Q: What are the two sequences?

A: The target is myelin P2 protein from Eurytemora carolleeae, possibly just one domain of it: MEAFIGTWTFVESDNFEPYLKALGIAAPLRKLANLTTPTVIISDLGNGEYSVKTDAVVRSVVVTFKFGEKVGETTVDFRKVESVFTLEDETLVWTSTDKNGLTTVVRRTISSEGIMLVEMEVRGITATAKFKKS

The starting design is a helical minibinder of 85 residues: SEEDERLEKEYMSKLAEVFKEVKNEAKKRGNKEVLRELAEIVNELIDIMLKNEGSSARKRAKIVKEYLEKIEKVKERFEKEIKNQ

A model of the two together, with the target as the first chain:
Amino acid sequence: MEAFIGTWTFVESDNFEPYLKALGIAAPLRKLANLTTPTVIISDLGNGEYSVKTDAVVRSVVVTFKFGEKVGETTVDFRKVESVFTLEDETLVWTSTDKNGLTTVVRRTISSEGIMLVEMEVRGITATAKFKKS
Amino acid sequence: SEEDERLEKEYMSKLAEVFKEVKNEAKKRGNKEVLRELAEIVNELIDIMLKNEGSSARKRAKIVKEYLEKIEKVKERFEKEIKNQ
Repeated sequence: MEAFIGTWTFVESDNFEPYLKALGIAAPLRKLANLTTPTVIISDLGNGEYSVKTDAVVRSVVVTFKFGEKVGETTVDFRKVESVFTLEDETLVWTSTDKNGLTTVVRRTISSEGIMLVEMEVRGITATAKFKKS
Repeated sequence: SEEDERLEKEYMSKLAEVFKEVKNEAKKRGNKEVLRELAEIVNELIDIMLKNEGSSARKRAKIVKEYLEKIEKVKERFEKEIKNQ
């Protein structure tokens, strides 16, 4: 977990618009989302609690979690989901399921160069993003 | 209507084009203020578009046009700053 703690700035993404389409996001919003450059802040809150904050300048979303415990959250696009975080070998895994059973999986790893690699998957569609520590 | 939907898409495509143009030039010159302004405009537009998913295509097209104009004003100001350097 310690390698993930910090502030991470967006570098690039790949295949993000098809991923958003698989989530059911409308075309205008997909185009806008593909222009964004968020900051991700991962924090250790103590007592086995952590947070992930996705910070766009005028809007941010924060999820507080303990590993293996279900947590309800509202996504940036206002979907209500139940999420579980696990740490599997050196991969931070964030699994979310909406009320219709649609499941997304976000996997975060740290490369040997210190880049955070993010893999996002829904309906068999995979997008990736890279973040650098600031 | 179909015309309003076409206008929404047209304004959005133009907005994305102008945004990328200004962003690329601001990155090249290290202009953090312009980059922050661009990010603010797009994030605001995302928020208002999410709140208006159920609104008419005419309303959505008008919103996108207003935000395109905001980005065009940033571009014009940035271009003037470049000329004065």

Q: Where do they meet?

A: The binder's first two helices face a largely hydrophobic site. The target offers Pro28, Leu29, Lys31, Leu32, Ala33 and Leu35 in a helical stretch, Thr36 and Ala56 to Arg59 in loops, and Phe78 on a strand. All structures and binding effects here come from computation, not measurement.

Q: Each step alters the baseline, the best binder so far. Could p.Lys20Val with p.Ile46Lys cost it some predicted grip?

A: Yes, the modelled grip loosens greatly, and no reliable pose emerges. In the baseline, Lys20 rests on target Leu35 and Ile46 on target Leu32. Burying a charge against leucine is a plausible culprit, though the replacements are not separated.

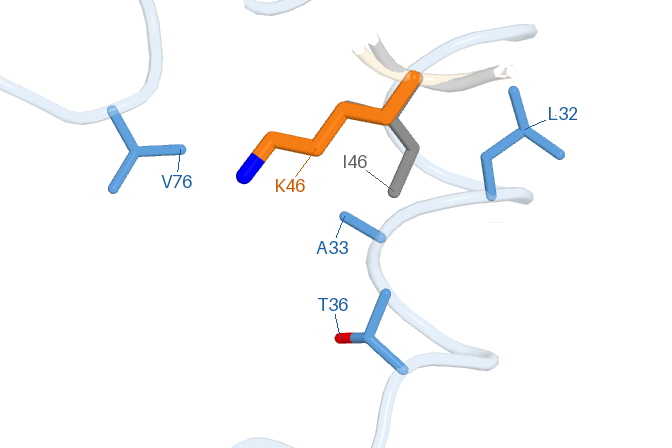
p.Ile46Lys laid onto the earlier pose near target Leu32, Ala33 and Thr36, with the old side chain gray, the new one orange and target residues blue. Throughout, dashed lines are the polar contacts of just the one model drawn; the text follows the consensus of the predictions, so the two can differ.

Q: After p.Ala16Gln and p.Asn43Phe, does predicted binding go down?

A: No, it stays about level, and the baseline stands. Phe43 extends beyond target Ala56 to Thr36, Val57 and Val58. However, Gln16 keeps only target Lys31, giving up Leu35, and binder Met49 leaves target Leu29. Gains and losses may cancel.

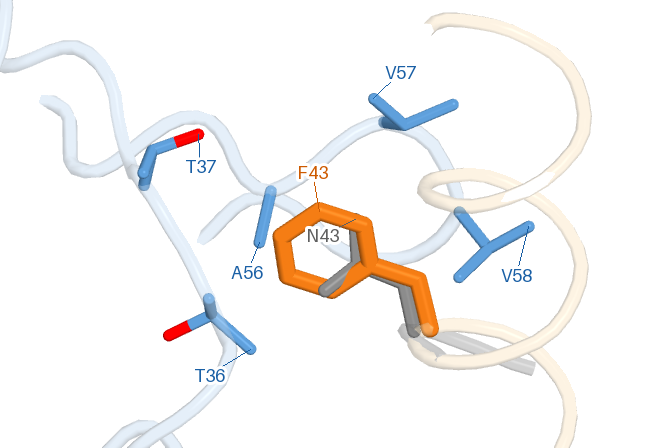
p.Asn43Phe with target Thr36, Ala56, Val57 and Val58.

Q: How do p.Ala16Val and p.Leu45Val alter the modelled interaction?

A: They leave it essentially unaltered, and neither is kept. Val16 holds target Leu35 but loses Lys31, while the shorter Val45 still reaches target Leu32.

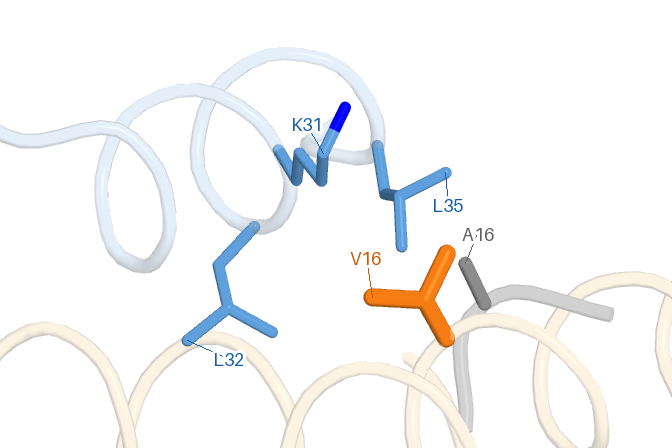
p.Ala16Val with target Lys31, Leu32 and Leu35.

Q: Is p.Lys27Arg predicted to gain affinity?

A: No, computed affinity hardly changes, so Lys27 stays. This first-helix lysine has no lasting target contact, and arginine only grazes target Thr37.

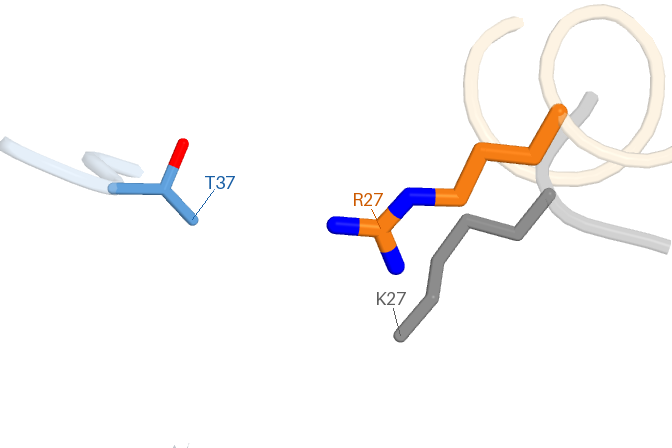
p.Lys27Arg with target Thr37.

Q: Could p.Leu50Lys weaken the predicted grip?

A: No, the modelled grip tightens, making this the new baseline. On the second helix, Leu50 lies against target Leu29, Asp77 and Phe78. Lysine keeps Leu29 and Phe78, while binder Met49 slips off Leu29. The contacts don't explain the gain, though lysine can pack with its carbon chain and leave its charge in water.

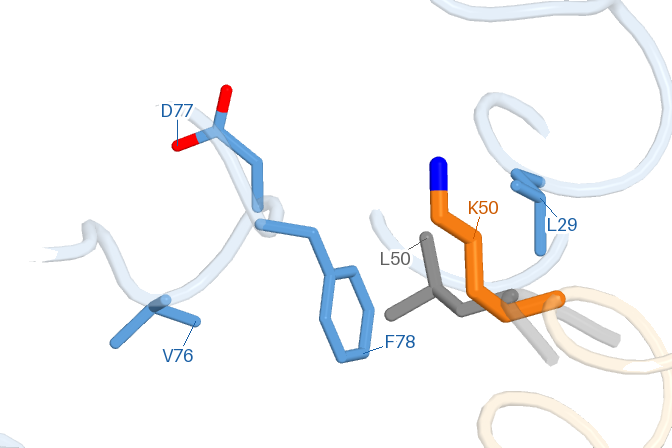
p.Leu50Lys with target Leu29, Asp77 and Phe78.

Q: Does predicted binding fall after p.Ala16Lys?

A: No, it holds roughly level, and Ala16 remains. Lysine keeps the contact with target Leu35 but brings a like charge near target Lys31, apparently at little net cost.

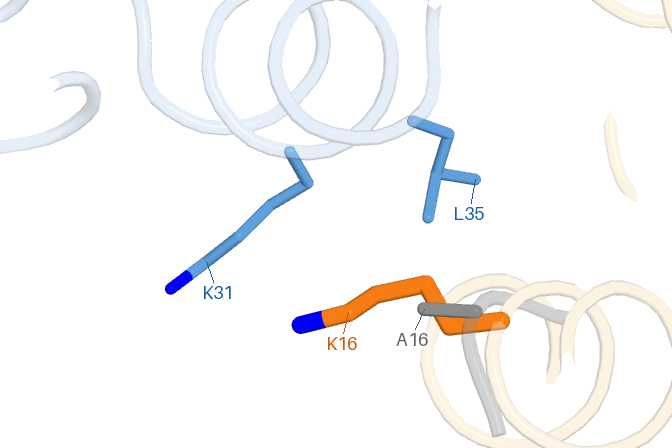
p.Ala16Lys with target Lys31 and Leu35.

Q: What do p.Leu15Phe, p.Lys23Arg and p.Val42Leu do to the modelled interaction?

A: They enhance it, and all three enter the baseline. The old residues only skim the target. Now Phe15 presses on target Leu32 and Leu35, Leu42 settles against both and Thr36, and Arg23 hydrogen-bonds to the Leu35 backbone. Larger hydrophobic side chains probably fill slack space, but the credit cannot be divided.

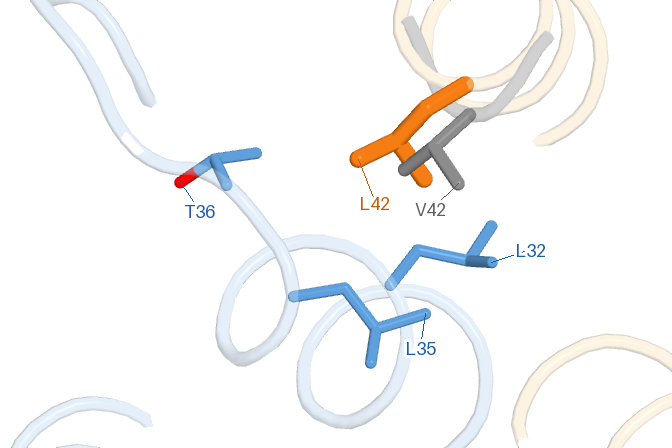
p.Val42Leu with target Leu32, Leu35 and Thr36.

Q: Do p.Leu42Ile and p.Asp47Gln bring a predicted gain in affinity?

A: No, computed affinity drops, and both are discarded. Ile42 still meets target Leu32, Leu35 and Thr36, and position 47 only brushes target Arg59 before and after. Binder Met49 loses target Leu32. Isoleucine's different branching, or removing a negative charge near Arg59, could be responsible.

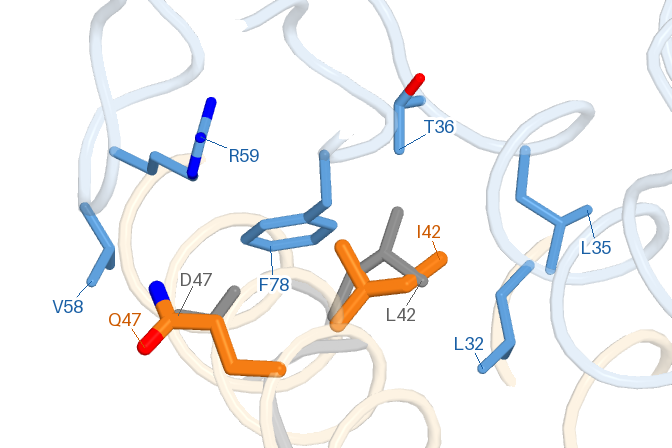
p.Leu42Ile and p.Asp47Gln with target Leu32, Leu35, Thr36 and Arg59.

Q: Could p.Glu8His with p.Arg23Pro cost some modelled grip?

A: Yes, the predicted grip loosens sharply, with no dependable pose, so the baseline holds. There, Glu8 grazes target Pro28 and Arg23 bonds to the backbone of target Leu35. Proline cannot make that bond and tends to break helices, making it the likelier suspect.

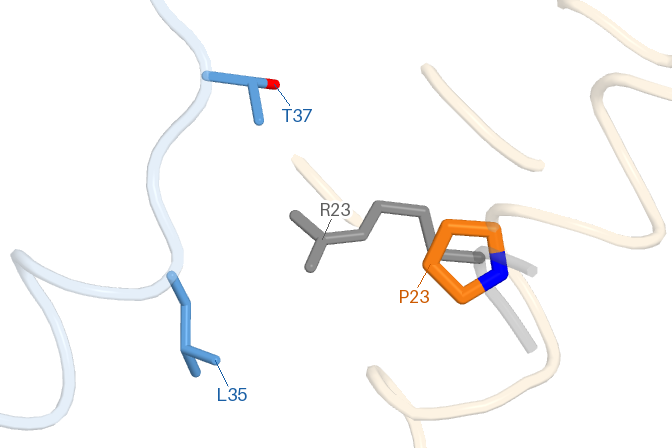
p.Arg23Pro laid onto the earlier pose near target Leu35 and Thr37.

Q: With p.Val64Leu, does predicted binding go down?

A: No, it stays about the same, and Val64 is retained. The position is on the binder's third helix, where neither side chain makes steady contact with the target.

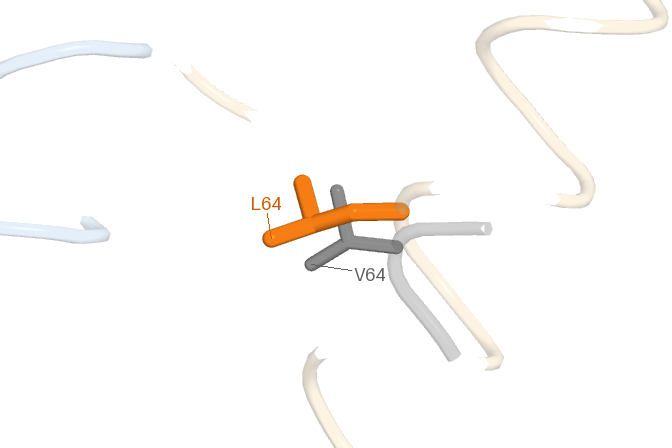
p.Val64Leu, with no target residue close enough to draw.

Q: How does p.Leu42Phe alter the modelled interaction?

A: It greatly diminishes it, and no trustworthy pose is found, so Leu42 stays. Leucine fits against target Leu32, Leu35 and Thr36. As the only replacement in this step, the rigid ring takes the blame, presumably being too bulky for that space.

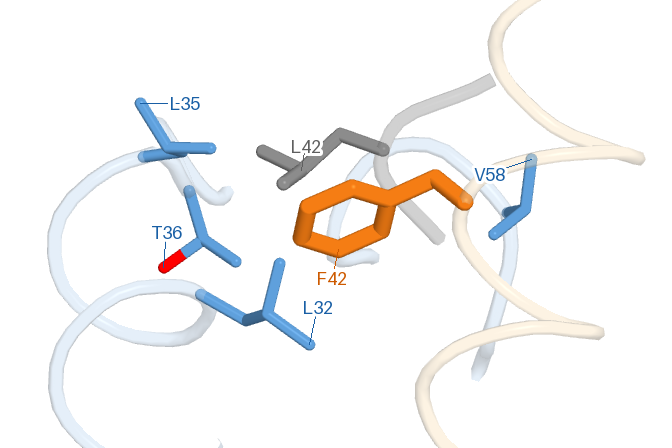
p.Leu42Phe with target Leu32, Leu35, Thr36 and Val58.

Q: Is p.Met12Val with p.Ala16Gln a predicted gain-of-affinity pair?

A: Yes, computed affinity improves, and both join the baseline. Val12 keeps methionine's contacts with target Pro28, Lys31 and Leu32. Where alanine meets only target Leu35, Gln16 also lies along Lys31 and hydrogen-bonds to its backbone. Binder Glu8 settles on target Pro28, and binder Met49 trades Leu32 for Leu29. Gln16 brings no net gain in its earlier pairing, so any benefit may depend on its surroundings.

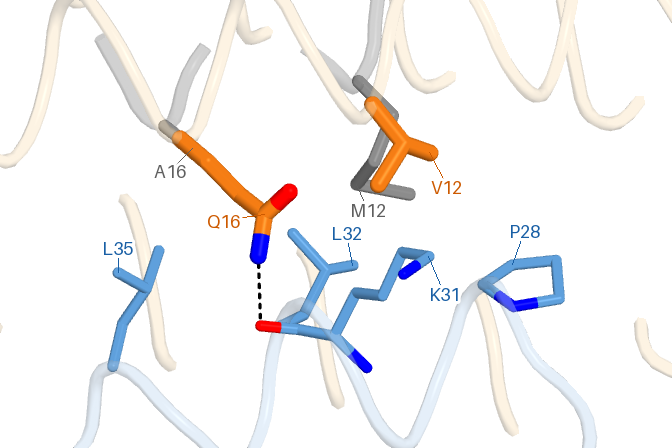
p.Met12Val and p.Ala16Gln with target Pro28, Lys31, Leu32 and Leu35.

Q: Could p.Phe15Tyr and p.Lys20Arg loosen the predicted grip?

A: No, the modelled grip stays much as before, and neither is adopted. Tyr15 still covers target Leu32 and Leu35, and Arg20 rests on Leu35 as lysine does. Binder Asn43 loses a hydrogen bond to the backbone of target Ala56, with little apparent effect.

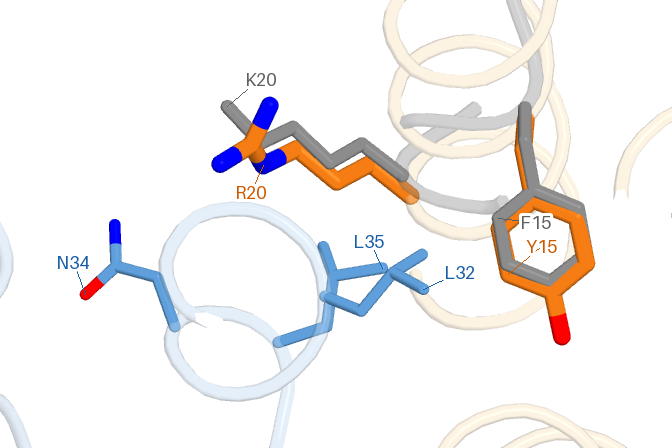
p.Phe15Tyr and p.Lys20Arg with target Leu32, Asn34 and Leu35.

Q: After p.Arg23Val and p.Asn43Asp, does predicted binding decline?

A: No, it goes up instead, and the pair becomes part of the baseline. Val23 gives up the bond to target Leu35 and any steady contact, so that bond seems dispensable. Position 43 still leans on target Val58, but exchanges its bond to the Ala56 backbone for bonds to the backbone of Val58 and Arg59. A carboxylate suits a loop's exposed NH groups, which may explain the gain, though Asp43 is not tested alone.

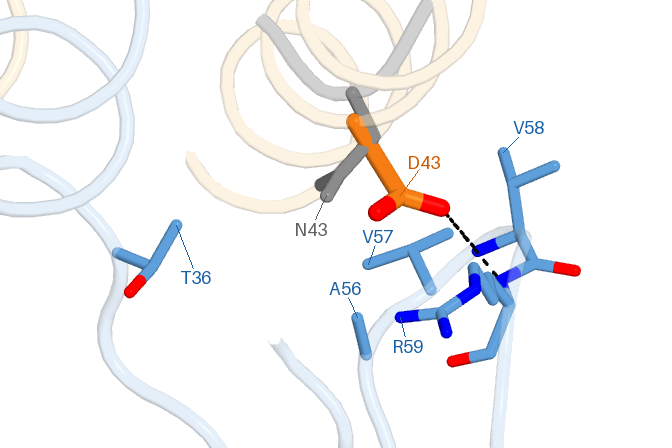
p.Asn43Asp with target Ala56, Val57, Val58 and Arg59.

Q: What happens to the modelled interaction with p.Glu8Ser and p.Ala39Gly?

A: It is much diminished, and the baseline is unchanged. Ser8 loses target Pro28, and binder Met49 loses target Leu29. Ala39 sits on target Val57, whereas Gly39 grazes Pro28 and Lys31, suggesting that the binder has shifted. Both replacements remove packing surface, and glycine may also destabilize the second helix.

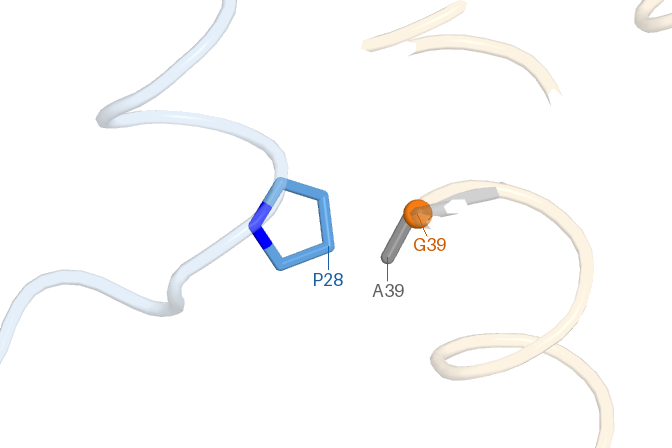
p.Ala39Gly near target Pro28, with the old binder laid onto the new pose.

Q: Are p.Arg36Ile and p.Glu53Ile predicted to raise affinity?

A: No, computed affinity falls steeply, without a credible pose, and neither is kept. In the baseline, Arg36 skims target Val57 and Glu53, in a loop, rests on target Leu29. Those contacts don't explain so large a loss, although both replacements trade a charged side chain for a hydrophobic one at the rim.

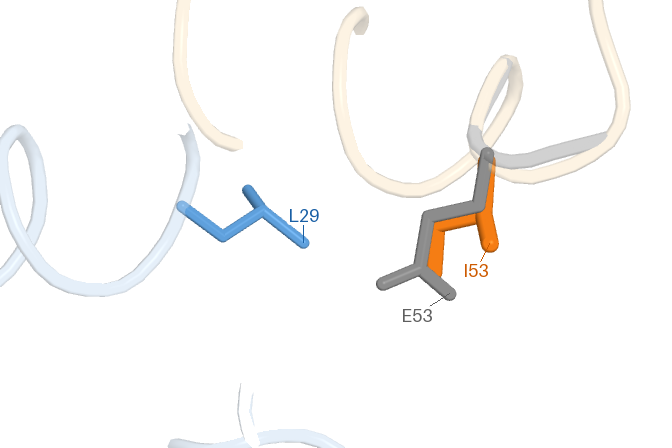
p.Glu53Ile laid onto the earlier pose near target Leu29.

Q: Could p.Leu42Met with p.Lys50Tyr cost some predicted grip?

A: Yes, the modelled grip loosens greatly, and both are dropped. Tyr50 keeps target Leu29 and Phe78 and adds backbone hydrogen bonds to Asp77 and Phe78. Binder Ile46 reaches target Leu29, and binder Glu53 bonds to the backbone of target Ala26. But Met42 loses target Thr36, while binder Phe15, Gln16 and Met49 lose target Leu35, Lys31 and Leu29 respectively. The new bonds apparently cannot repay the disturbed central packing.

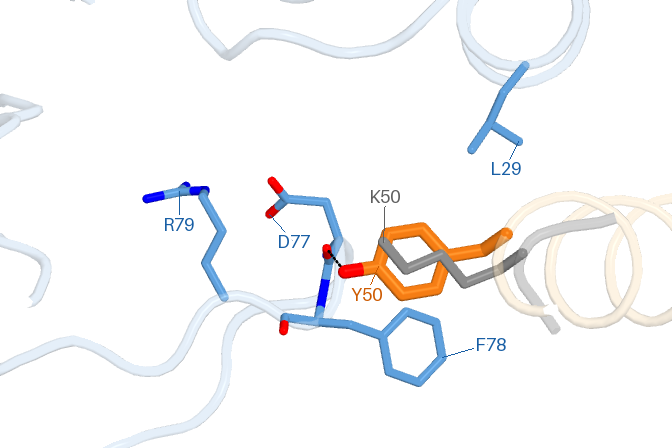
p.Lys50Tyr with target Leu29, Asp77, Phe78 and Arg79.

Q: Which design comes out best?

A: The baseline reached with p.Arg23Val and p.Asn43Asp, which has a confidently modelled interface and is predicted to bind far better than the start. Relative to the start, it carries p.Met12Val, p.Leu15Phe, p.Ala16Gln, p.Lys23Val, p.Val42Leu, p.Asn43Asp and p.Leu50Lys.

Its sequence is: SEEDERLEKEYVSKFQEVFKEVVNEAKKRGNKEVLRELAEILDELIDIMKKNEGSSARKRAKIVKEYLEKIEKVKERFEKEIKNQ

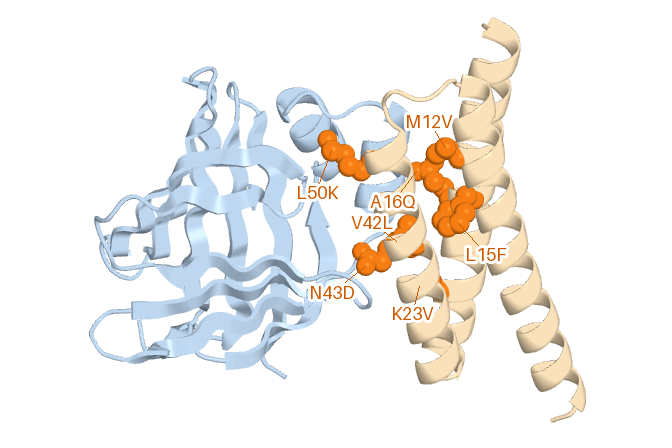
The whole final complex, with the target pale blue, the binder pale orange and side chains that differ from the start as orange spheres.

Q: What does this target want from a binder?

A: The predictions favor closely fitted hydrophobic side chains around target Leu32 and Leu35, supplied by binder Val12, Phe15, Phe19, Leu42, Leu45 and Ile46. Position 15 accepts either phenylalanine or tyrosine, while 42 fares best with leucine.

Around that core, they favor polar groups that meet target backbone: binder Gln16 at Lys31, and Asp43 at Val58 and Arg59. At the edges, binder Glu8 covers target Pro28, Ala39 and Glu40 cover Val57, and Met49, Lys50 and Glu53 cover Leu29, with Lys50 also reaching Phe78.

They argue against phenylalanine at 42. Less certainly, since these come in pairs, they disfavor a charge at 46, proline or glycine within the binding helices, isoleucine in place of the rim charges at 36 and 53, and extra hydrogen bonds gained at the expense of central packing.